The target is Kelch-like protein 23, and the sequence used here may represent only one domain of it. The binder is a 67-residue minibinder.

Target sequence: MIQGVGNATACVVNDRVYVTGGHYGYRGTCTYEKIQTYRPDINEWSITTICPHPEYGLCSVSLNNKLYLVGGQTTITDCYDPERDEWRQMCAMKERRMECGAAVINGCIYVAGGYSYSKGTYLQSIERYDPEIDCWEIVGNLPSAARSHGCVCVFSV

Starting binder: RQIFAFVMYSVKRNELYIVIVVNKDGEVNTRIFSEDGKEVAEERRPFEGKLTQEEAERLAREALERQ

Predicted complex (target, then binder):
């Protein structure tokens, strides 16, 4: 990597690995805003773009050949189109979710759990993003009040 | 070809790693990068066919545990 970072998220889009977020510096106090991209075919790292809303505890997923950033102490959803080198801000989530689980299932993004500093608690809710209508909705809850730290709820259809 | 990327915690090292698994041309190549940005390992093995997400994750974890 060009910059060493802790607690980053990684996602594959069109045969490239996008490493987003993370922290660096003395005791990890700085949030890294640059997105580092790895090309496995040539074993090269580069900086391709800048995260528009850098956050601690972001998640990243790939959907329809675009990079989606969700989570952190925000409800913002950002979408990066690598072909156009453009960011779009999508519909906001219902909850701020630090270190939530995220997955793509049947063309939709599911996020589950995470910690909300504004509520002072771990979330149990599950949200689904539908890119066809640009909408988040609450679709369920995790089965217990157990702490959600890196756990991913995957729904089978 | 298939490319998988994982962020994995090493209990032994008490830190996170980026593990990249590439399945191409009858070979699986696994590369591991530490939090300081350094490549710490590369492993290759013959493999025919496709990996599932679960199989790739298991290969990545096994490679990390060897470090």
């Amino acid at each position: 990597m060009i910059q060493g970072v802790g607690n980053a998220t990684a996602c594959v889009v069109n045969d490239r690995v996008y490493v987003t977020g993370g922290h660096y510096g003395y005791r990890g106090t700085c949030t890294y805003e640059k997105i580092q991209t790895y090309r496995p075919d040539i074993n090269e790292w580069s900086i391709t773009t800048i995260c528009p809303h850098p956050e601690y505890g972001l998640c990243s997923v790939s959907l329809n050949n675009k990079l989606y950033l969700v989570g952190g102490q925000t409800t913002i959803t950002d979408c990066y189109d690598p072909e156009r080198d453009e960011w779009r801000q999508m519909c906001a989530m219902k909850e701020r979710r630090m270190e939530c689980g995220a997955a793509v299932i049947n063309g939709c993004i599911y996020v589950a759990g995470g910690y909300s500093y504004s509520k002072g608690t771990y979330l149990q809710s599950i949200e689904r993003y539908d890119p066809e209508i640009d909408c988040w909705e609450i679709v369920g809850n995790l089965p217990s009040a157990a702490r959600s730290h890196g756990c991913v709820c995957v729904f089978s259809v | 070809r298939q490319i998988f990327a994982f962020v994995m915690y090493s209990v032994k090292r008490n830190e996170l790693y980026i593990v990249i698994v590439v399945n191409k041309d009858g070979e699986v190549n696994t590369r591991i990068f530490s939090e300081d940005g350094k490549e710490v390992a590369e492993e290759r093995r013959p493999f025919e066919g496709k990996l599932t997400q679960e199989e790739a994750e298991r290969l990545a974890r096994e490679a990390l545990e060897r470090q």

The site spans target strand residues A10, V12, V17, V19, Y38, N43 and W45, with neighbouring loops that include M1, V5, N7, D15, P40 and D41. All structures and binding outcomes below are predicted, and none is measured. Substitutions always refer to the binder. The starting design, which has no reliable modelled placement on the target, serves as the first lead.

## Candidate 1

L16N+L59I makes the modelled interaction much stronger. The binder now docks in a defined position, with N16 on its second strand hydrogen bonding to target N7, which a leucine side chain cannot do. I59, in the helix, makes no lasting target contact. The new bond may help locate the strand, although neither substitution is tested alone. This becomes the current lead.

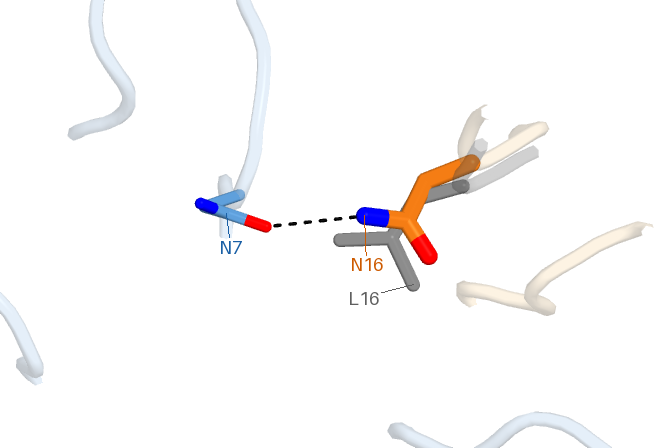
L16N beside target N7, with the old side chain in gray, the new one in orange and target residues in blue. In every panel, a dashed line is a polar contact in that particular model; only those that persist from model to model count as bonds in the text.

## Candidate 2

I3L+M8K+R31E+R61L is expected to reduce affinity. On the first strand, L3 keeps isoleucine's contacts with target V12, D15 and P40 and also reaches R16 and V17. On the third, E31 still hydrogen bonds to target Y38 but packs against it instead of N43. Positions 8 and 61 stay off the interface. Reversing the charge at 31 may be costly, but the contacts show no clear cause.

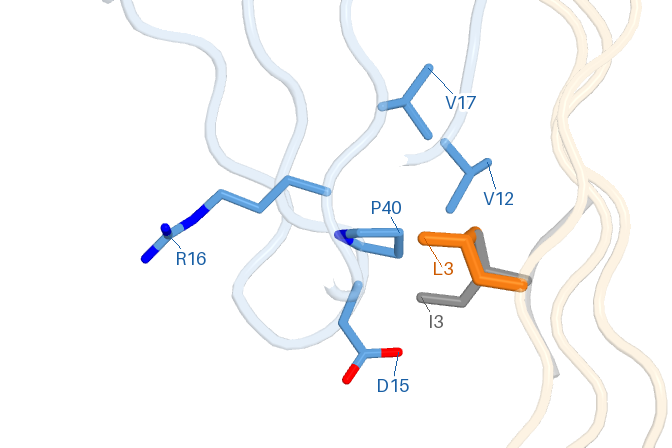
I3L among target V12, D15, R16, V17 and P40.

## Candidate 3

With I3M+V7I+K24N+R31Q, the modelled interaction gets far weaker, and no dependable docking remains. In the lead, binder K24 forms a salt bridge with target D41, while R31 engages target Y38 and N43. Neutral amides remove both positive charges, which may matter near an acidic loop. The packing residues at 3 and 7 also change, so the cause is unresolved.

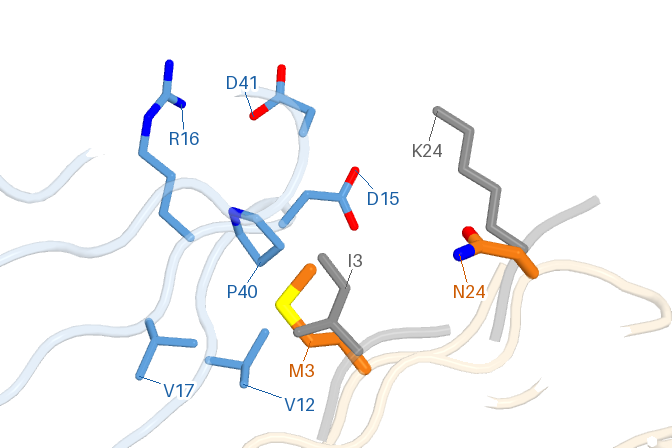
I3M and K24N near target V12, D15, P40 and D41.

## Candidate 4

F6H+I18A+I20L+D36R sharply reduces predicted affinity, leaving the binder's position uncertain. The lead's second strand lays I18 against target M1 and V19, and I20 against target V17 and Y38. Alanine removes much of that nonpolar bulk and leucine reshapes the rest, plausibly loosening the fit. Binder F6 and D36 have little or no target contact to lose.

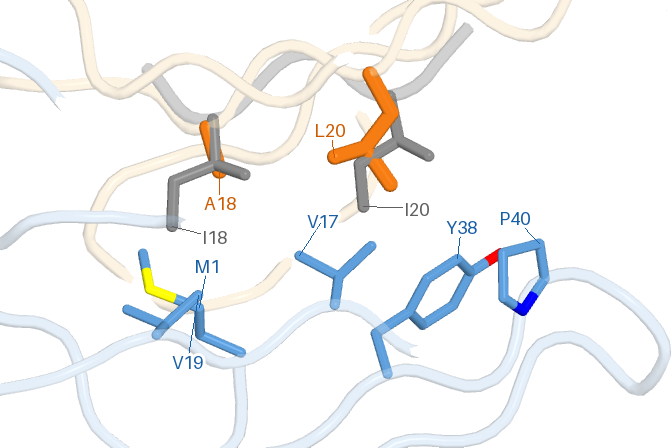
I20L and I18A with target M1, V17, V19 and Y38.

## Candidate 5

The modelled interaction is much weaker for R1L+F33E+G37F+E65L, which finds no settled placement. Leucine cannot replace R1's salt bridges to target D15 and D41, and glutamate puts a charge where F33 lies against target Y38 and W45. Phenylalanine may also strain the loop where G37 makes a backbone hydrogen bond with target M1. E65 lies outside the interface.

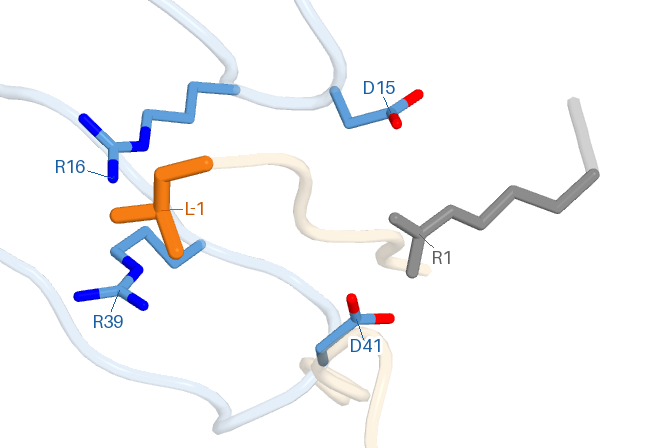
R1L, laid onto the earlier design's pose, near target D15 and D41.

## Candidate 6

R31H+F33M+E35A+R61F is expected to reduce affinity greatly, and the docking becomes unreliable. Histidine lacks R31's reach toward target Y38 and N43, while methionine lacks the flat ring that F33 sets against target Y38 and W45. E35 bonds to target V5 through its backbone, as alanine also could, and R61 makes no contact. The third strand therefore seems the likelier source of the loss.

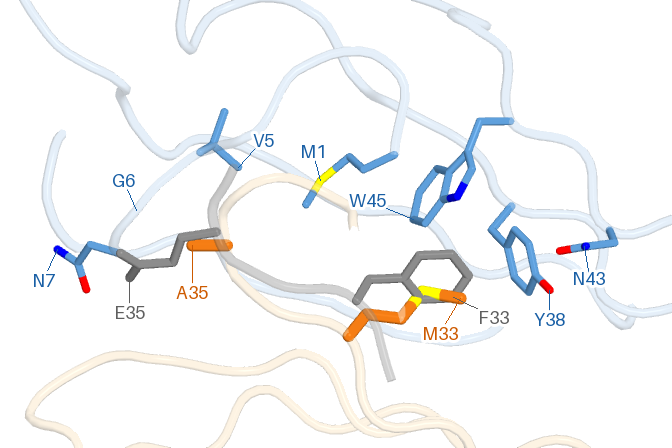
E35A and F33M with target V5, G6, Y38 and W45.

## Candidate 7

A5D+K24F makes the modelled interaction far weaker, with no trustworthy bound arrangement. The methyl group of binder A5 rests on target V17, a nonpolar neighbour poorly suited to aspartate's charge. Phenylalanine at 24 gives up the salt bridge to target D41. Either could account for the result.

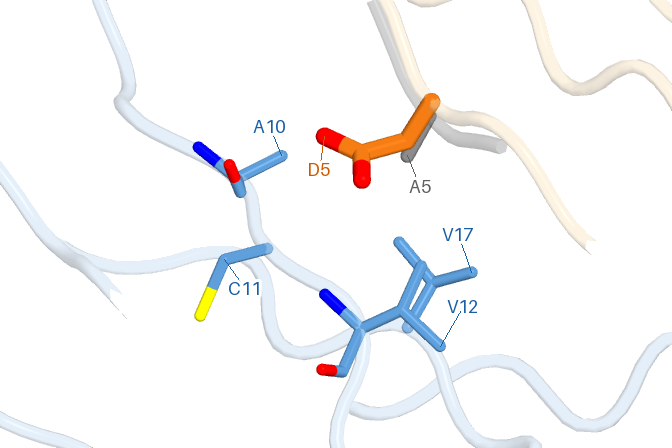
A5D beside target A10, V12 and V17.

## Candidate 8

Predicted affinity drops steeply with M8L+I18E+I20M+E35A, and the binder's placement is unresolved. Glutamate at 18 would face target M1 and V19, where burying a charge is probably costly. Methionine replaces the branched I20 against target V17 and Y38, and alanine trims loop residue E35 beside target G6. Binder M8 has no persistent target partner.

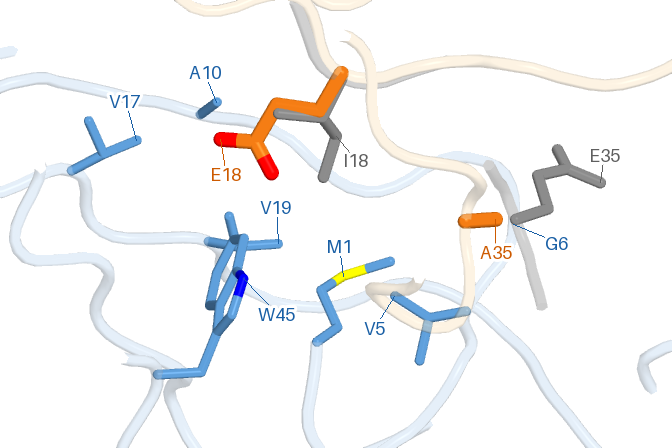
E35A and I18E, laid onto the earlier design's pose, near target M1, V5, G6 and V19.

## Candidate 9

R1M+I18V+R31K+E39V weakens the modelled interaction. Binder M1 still touches target D15, but the salt bridges to D15 and D41 are gone. V18 keeps its contacts with target M1 and V19, K31 hydrogen bonds to target Y38 and N43, and V39 loses only a glancing contact with that asparagine. The missing charge at position 1 is the most visible explanation.

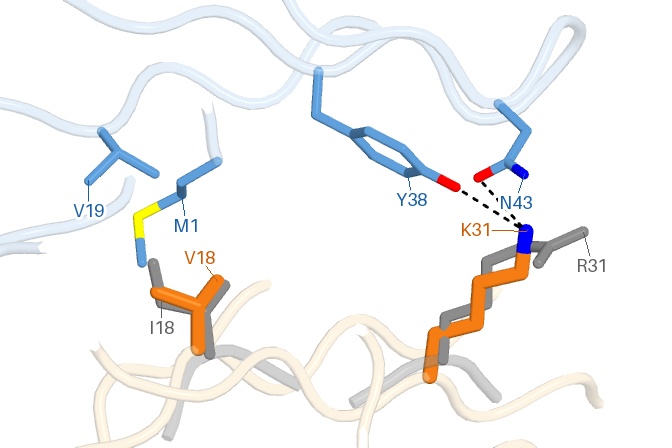
R31K and I18V with target M1, V19, Y38 and N43.

## Candidate 10

V7I+D36S is expected to enhance affinity. Whereas binder V7 touches target T9, the larger I7 spans A8, T9 and A10. Loop residue 36 goes from brushing target G4 to brushing target Y24. The binder also shifts, and its E39 gains a hydrogen bond to target N43, so the benefit may come from repositioning as well as from added packing. Both substitutions enter the current lead.

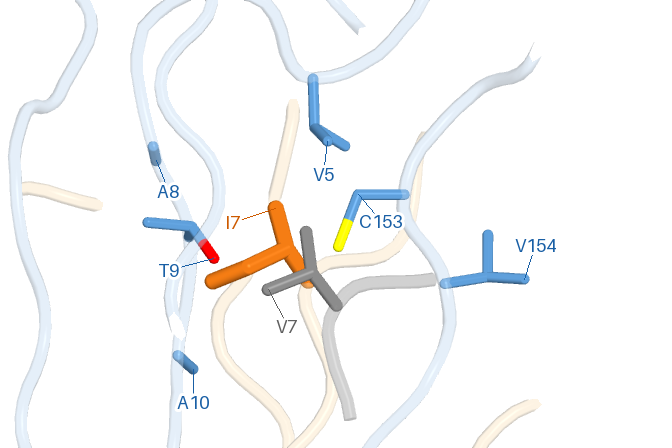
V7I beside target A8, T9 and A10.

## Candidate 11

Under F4M+F33H, the modelled interaction becomes much weaker and the docked position is no longer credible. Binder F4 only grazes target V12, whereas F33 packs against target Y38 and W45. Histidine's smaller, more polar ring probably suits this aromatic patch less well, though an effect of F4M on the binder's fold cannot be excluded.

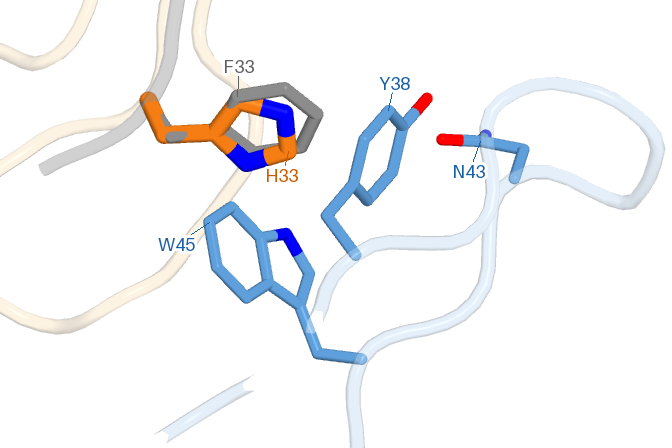
F33H, laid onto the earlier design's pose, with target Y38, N43 and W45.

## Candidate 12

I7M+I20V lowers predicted affinity. M7 covers the same target A8, T9 and A10 as isoleucine, while V20 keeps target V17 and Y38 but no longer reaches W45. Hydrogen bonds return from binder N16 to target N7 and from binder R31 to target Y38, without rescuing the outcome. Methionine is more flexible than isoleucine and less inclined to form strands, which may contribute.

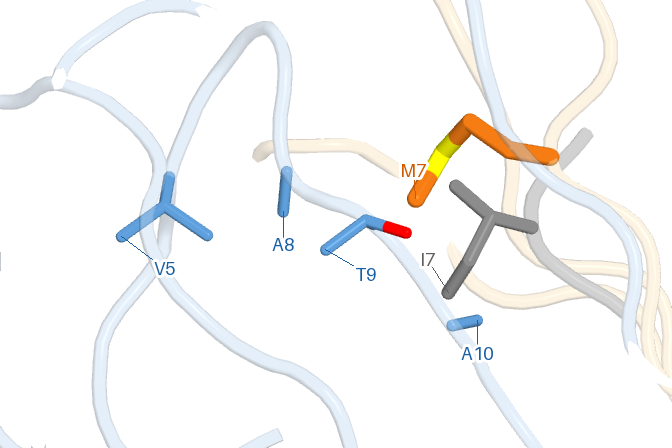
I7M against target A8, T9 and A10.

## Candidate 13

The modelled interaction gets weaker with I3L+I7M+V21I+D25N. L3 again extends to target R16 and V17, M7 keeps isoleucine's partners, and positions 21 and 25 remain clear of the target. Binder K24 regains its salt bridge to target D41, while R1 stops packing on target D15. These exchanges do not explain the decline, but they show that broader contact need not help.

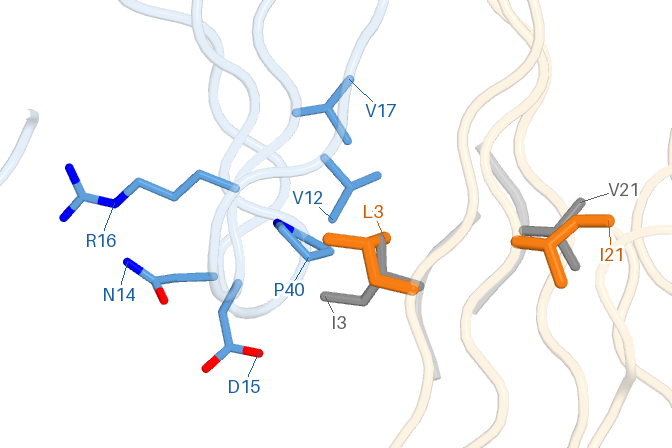
I3L and V21I with target V12, D15, R16, V17 and P40.

## Candidate 14

I7M+I20V+V21I+E39L is expected to reduce affinity. Positions 7 and 20 behave as in candidate 12, I21 makes no contact, and L39 loses glutamate's hydrogen bond to target N43. The binder moves, letting R31 bond to target Y38 and the backbone of P40. I7M is common to this and the two preceding candidates, making it a suspect, though never an isolated one.

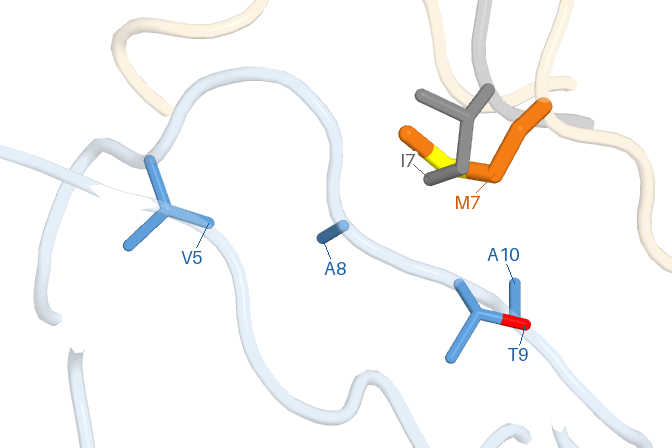
I7M near target V5, A8, T9 and A10.

## Candidate 15

I3W+I7M weakens the modelled interaction severely, and no convincing complex forms. Other candidates carrying M7 still dock, which points toward position 3. The lead's I3 fits among target V12, D15 and P40, a space that may be too small for tryptophan's fused rings.

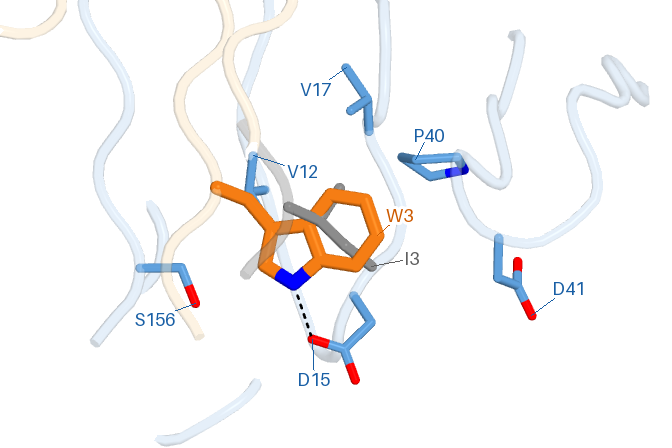
I3W among target V12, D15, V17 and P40.

## Candidate 16

A large loss of affinity is predicted for I3N+I20T, along with loss of a defined placement. Both substitutions put polar groups into packing positions, with I3 facing target V12 and P40, and I20 facing target V17, Y38 and W45. Threonine resembles valine in shape, yet the V20 candidates still dock, so polarity at one or both sites is a plausible cause.

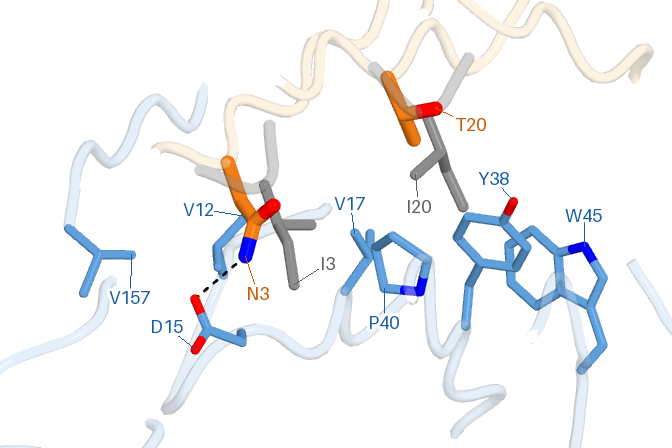
I3N and I20T with target V12, V17, Y38, P40 and W45.

## Candidate 17

With I18L+I20V+E55D+A63I, the modelled interaction gets stronger. L18 keeps target V19 and W45 and adds M1, while V20 trades target W45 for P40. Binder R31 regains its bond to target Y38, although I7 loses target T9 and A10, and E39 loses target N43. The helix positions 55 and 63 do not touch the target. Since I20V also appears in candidates that fare worse, its value may depend on its companions, perhaps the neighbouring L18. All four substitutions pass into the current lead.

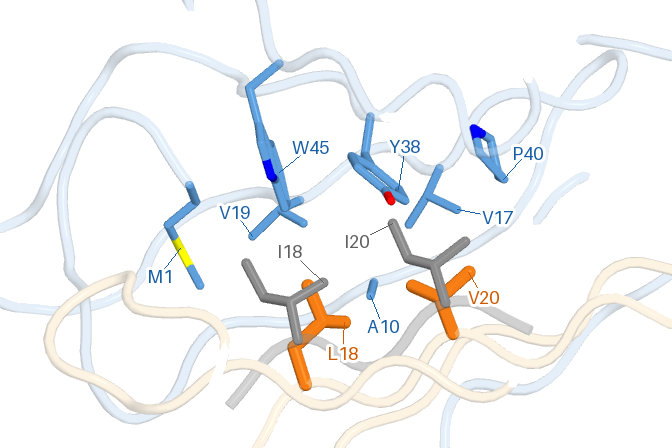
I20V and I18L against target M1, V17, V19, Y38, P40 and W45.

## Candidate 18

I3Y+L18E+R31H+F33W is expected to reduce affinity drastically, and the model cannot place the binder reliably. Tyrosine may crowd the space I3 occupies by target V12 and P40, and glutamate brings charge to L18's contact with target M1, V19 and W45. Histidine shortens residue 31 and tryptophan enlarges residue 33, both beside target Y38. Their separate effects cannot be distinguished.

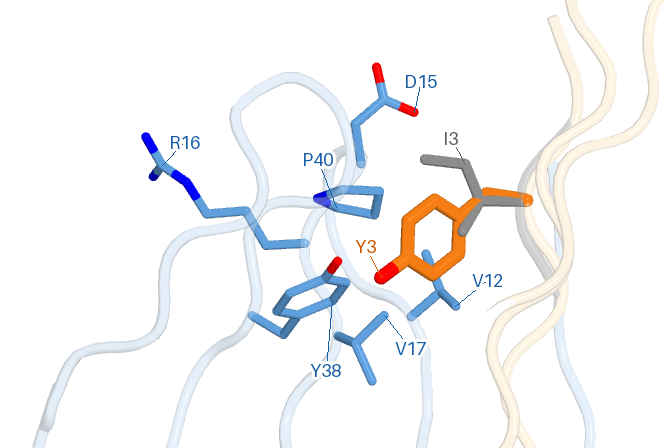
I3Y, laid onto the earlier design's pose, among target V12, D15, V17 and P40.

## Candidate 19

R1N+F4L+A5R+G37F leaves the modelled interaction far weaker and the docking undefined. Asparagine forfeits R1's salt bridge to target D41, and arginine puts a long, charged chain where A5 sits against target V17. G37F may disturb the backbone bond to target M1, while F4L alters only a marginal contact with target V12.

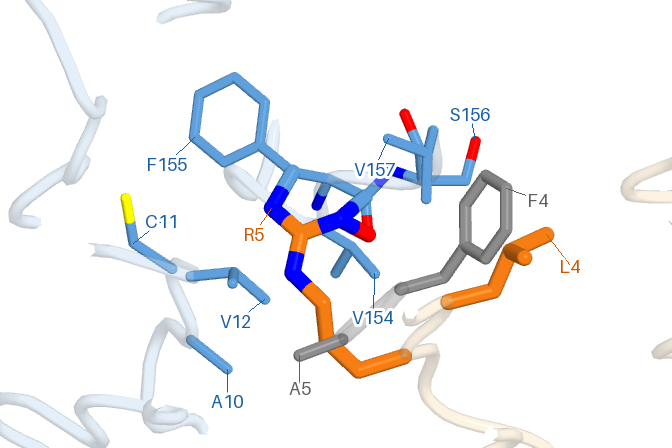
A5R and F4L near target A10, C11, V12 and F155.

## The resulting design

Candidate 17 is the best design overall, with a confidently modelled interface and a predicted interaction far stronger than that of the starting binder. It carries V7I+L16N+I18L+I20V+D36S+E55D+L59I+A63I.

Final binder: RQIFAFIMYSVKRNENYLVVVVNKDGEVNTRIFSESGKEVAEERRPFEGKLTQEDAERIAREILERQ

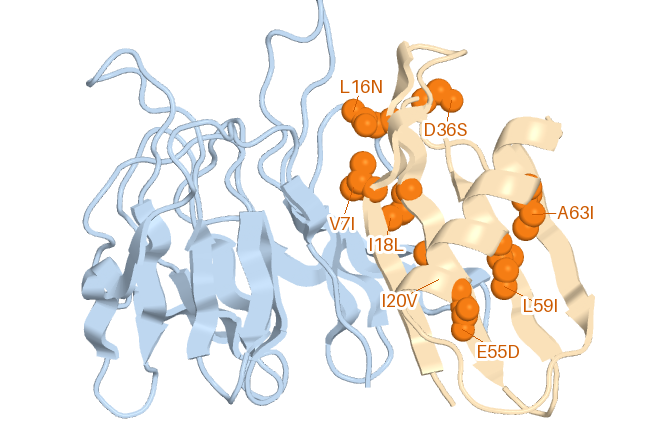
The final complex, with the target in pale blue, the binder in pale orange and side chains that differ from the start as orange spheres.

## What the target asks of a binder

Because substitutions always come in groups, preferences at single positions are inferences. The predictions favor a strand surface of modestly sized nonpolar side chains: I3 against target V12, D15 and P40, A5 against target V17, and I7 against target A8. Alongside them, L18 covers target M1, V19 and W45, V20 meets target V17, Y38 and P40, and V22 adds to the packing on P40. Phenylalanine is favored at 33, against target Y38 and W45, since every candidate that replaces it loses its docking.

Around this core, the predictions favor arginine at 1 to pair with target D41, and at 31 to engage target Y38 and N43. Binder E35 and G37 secure the edge through backbone hydrogen bonds to target V5 and M1. N16 arrives with the first defined docking, although its bond to target N7 does not persist in the final model.

The predictions argue against charge at 5 or 18, polar residues at 3 or 20, large rings at 3 or 37, methionine at 7, and loss of the positive charges facing target D15 and D41. They favor matching shape and polarity over simply adding contacts.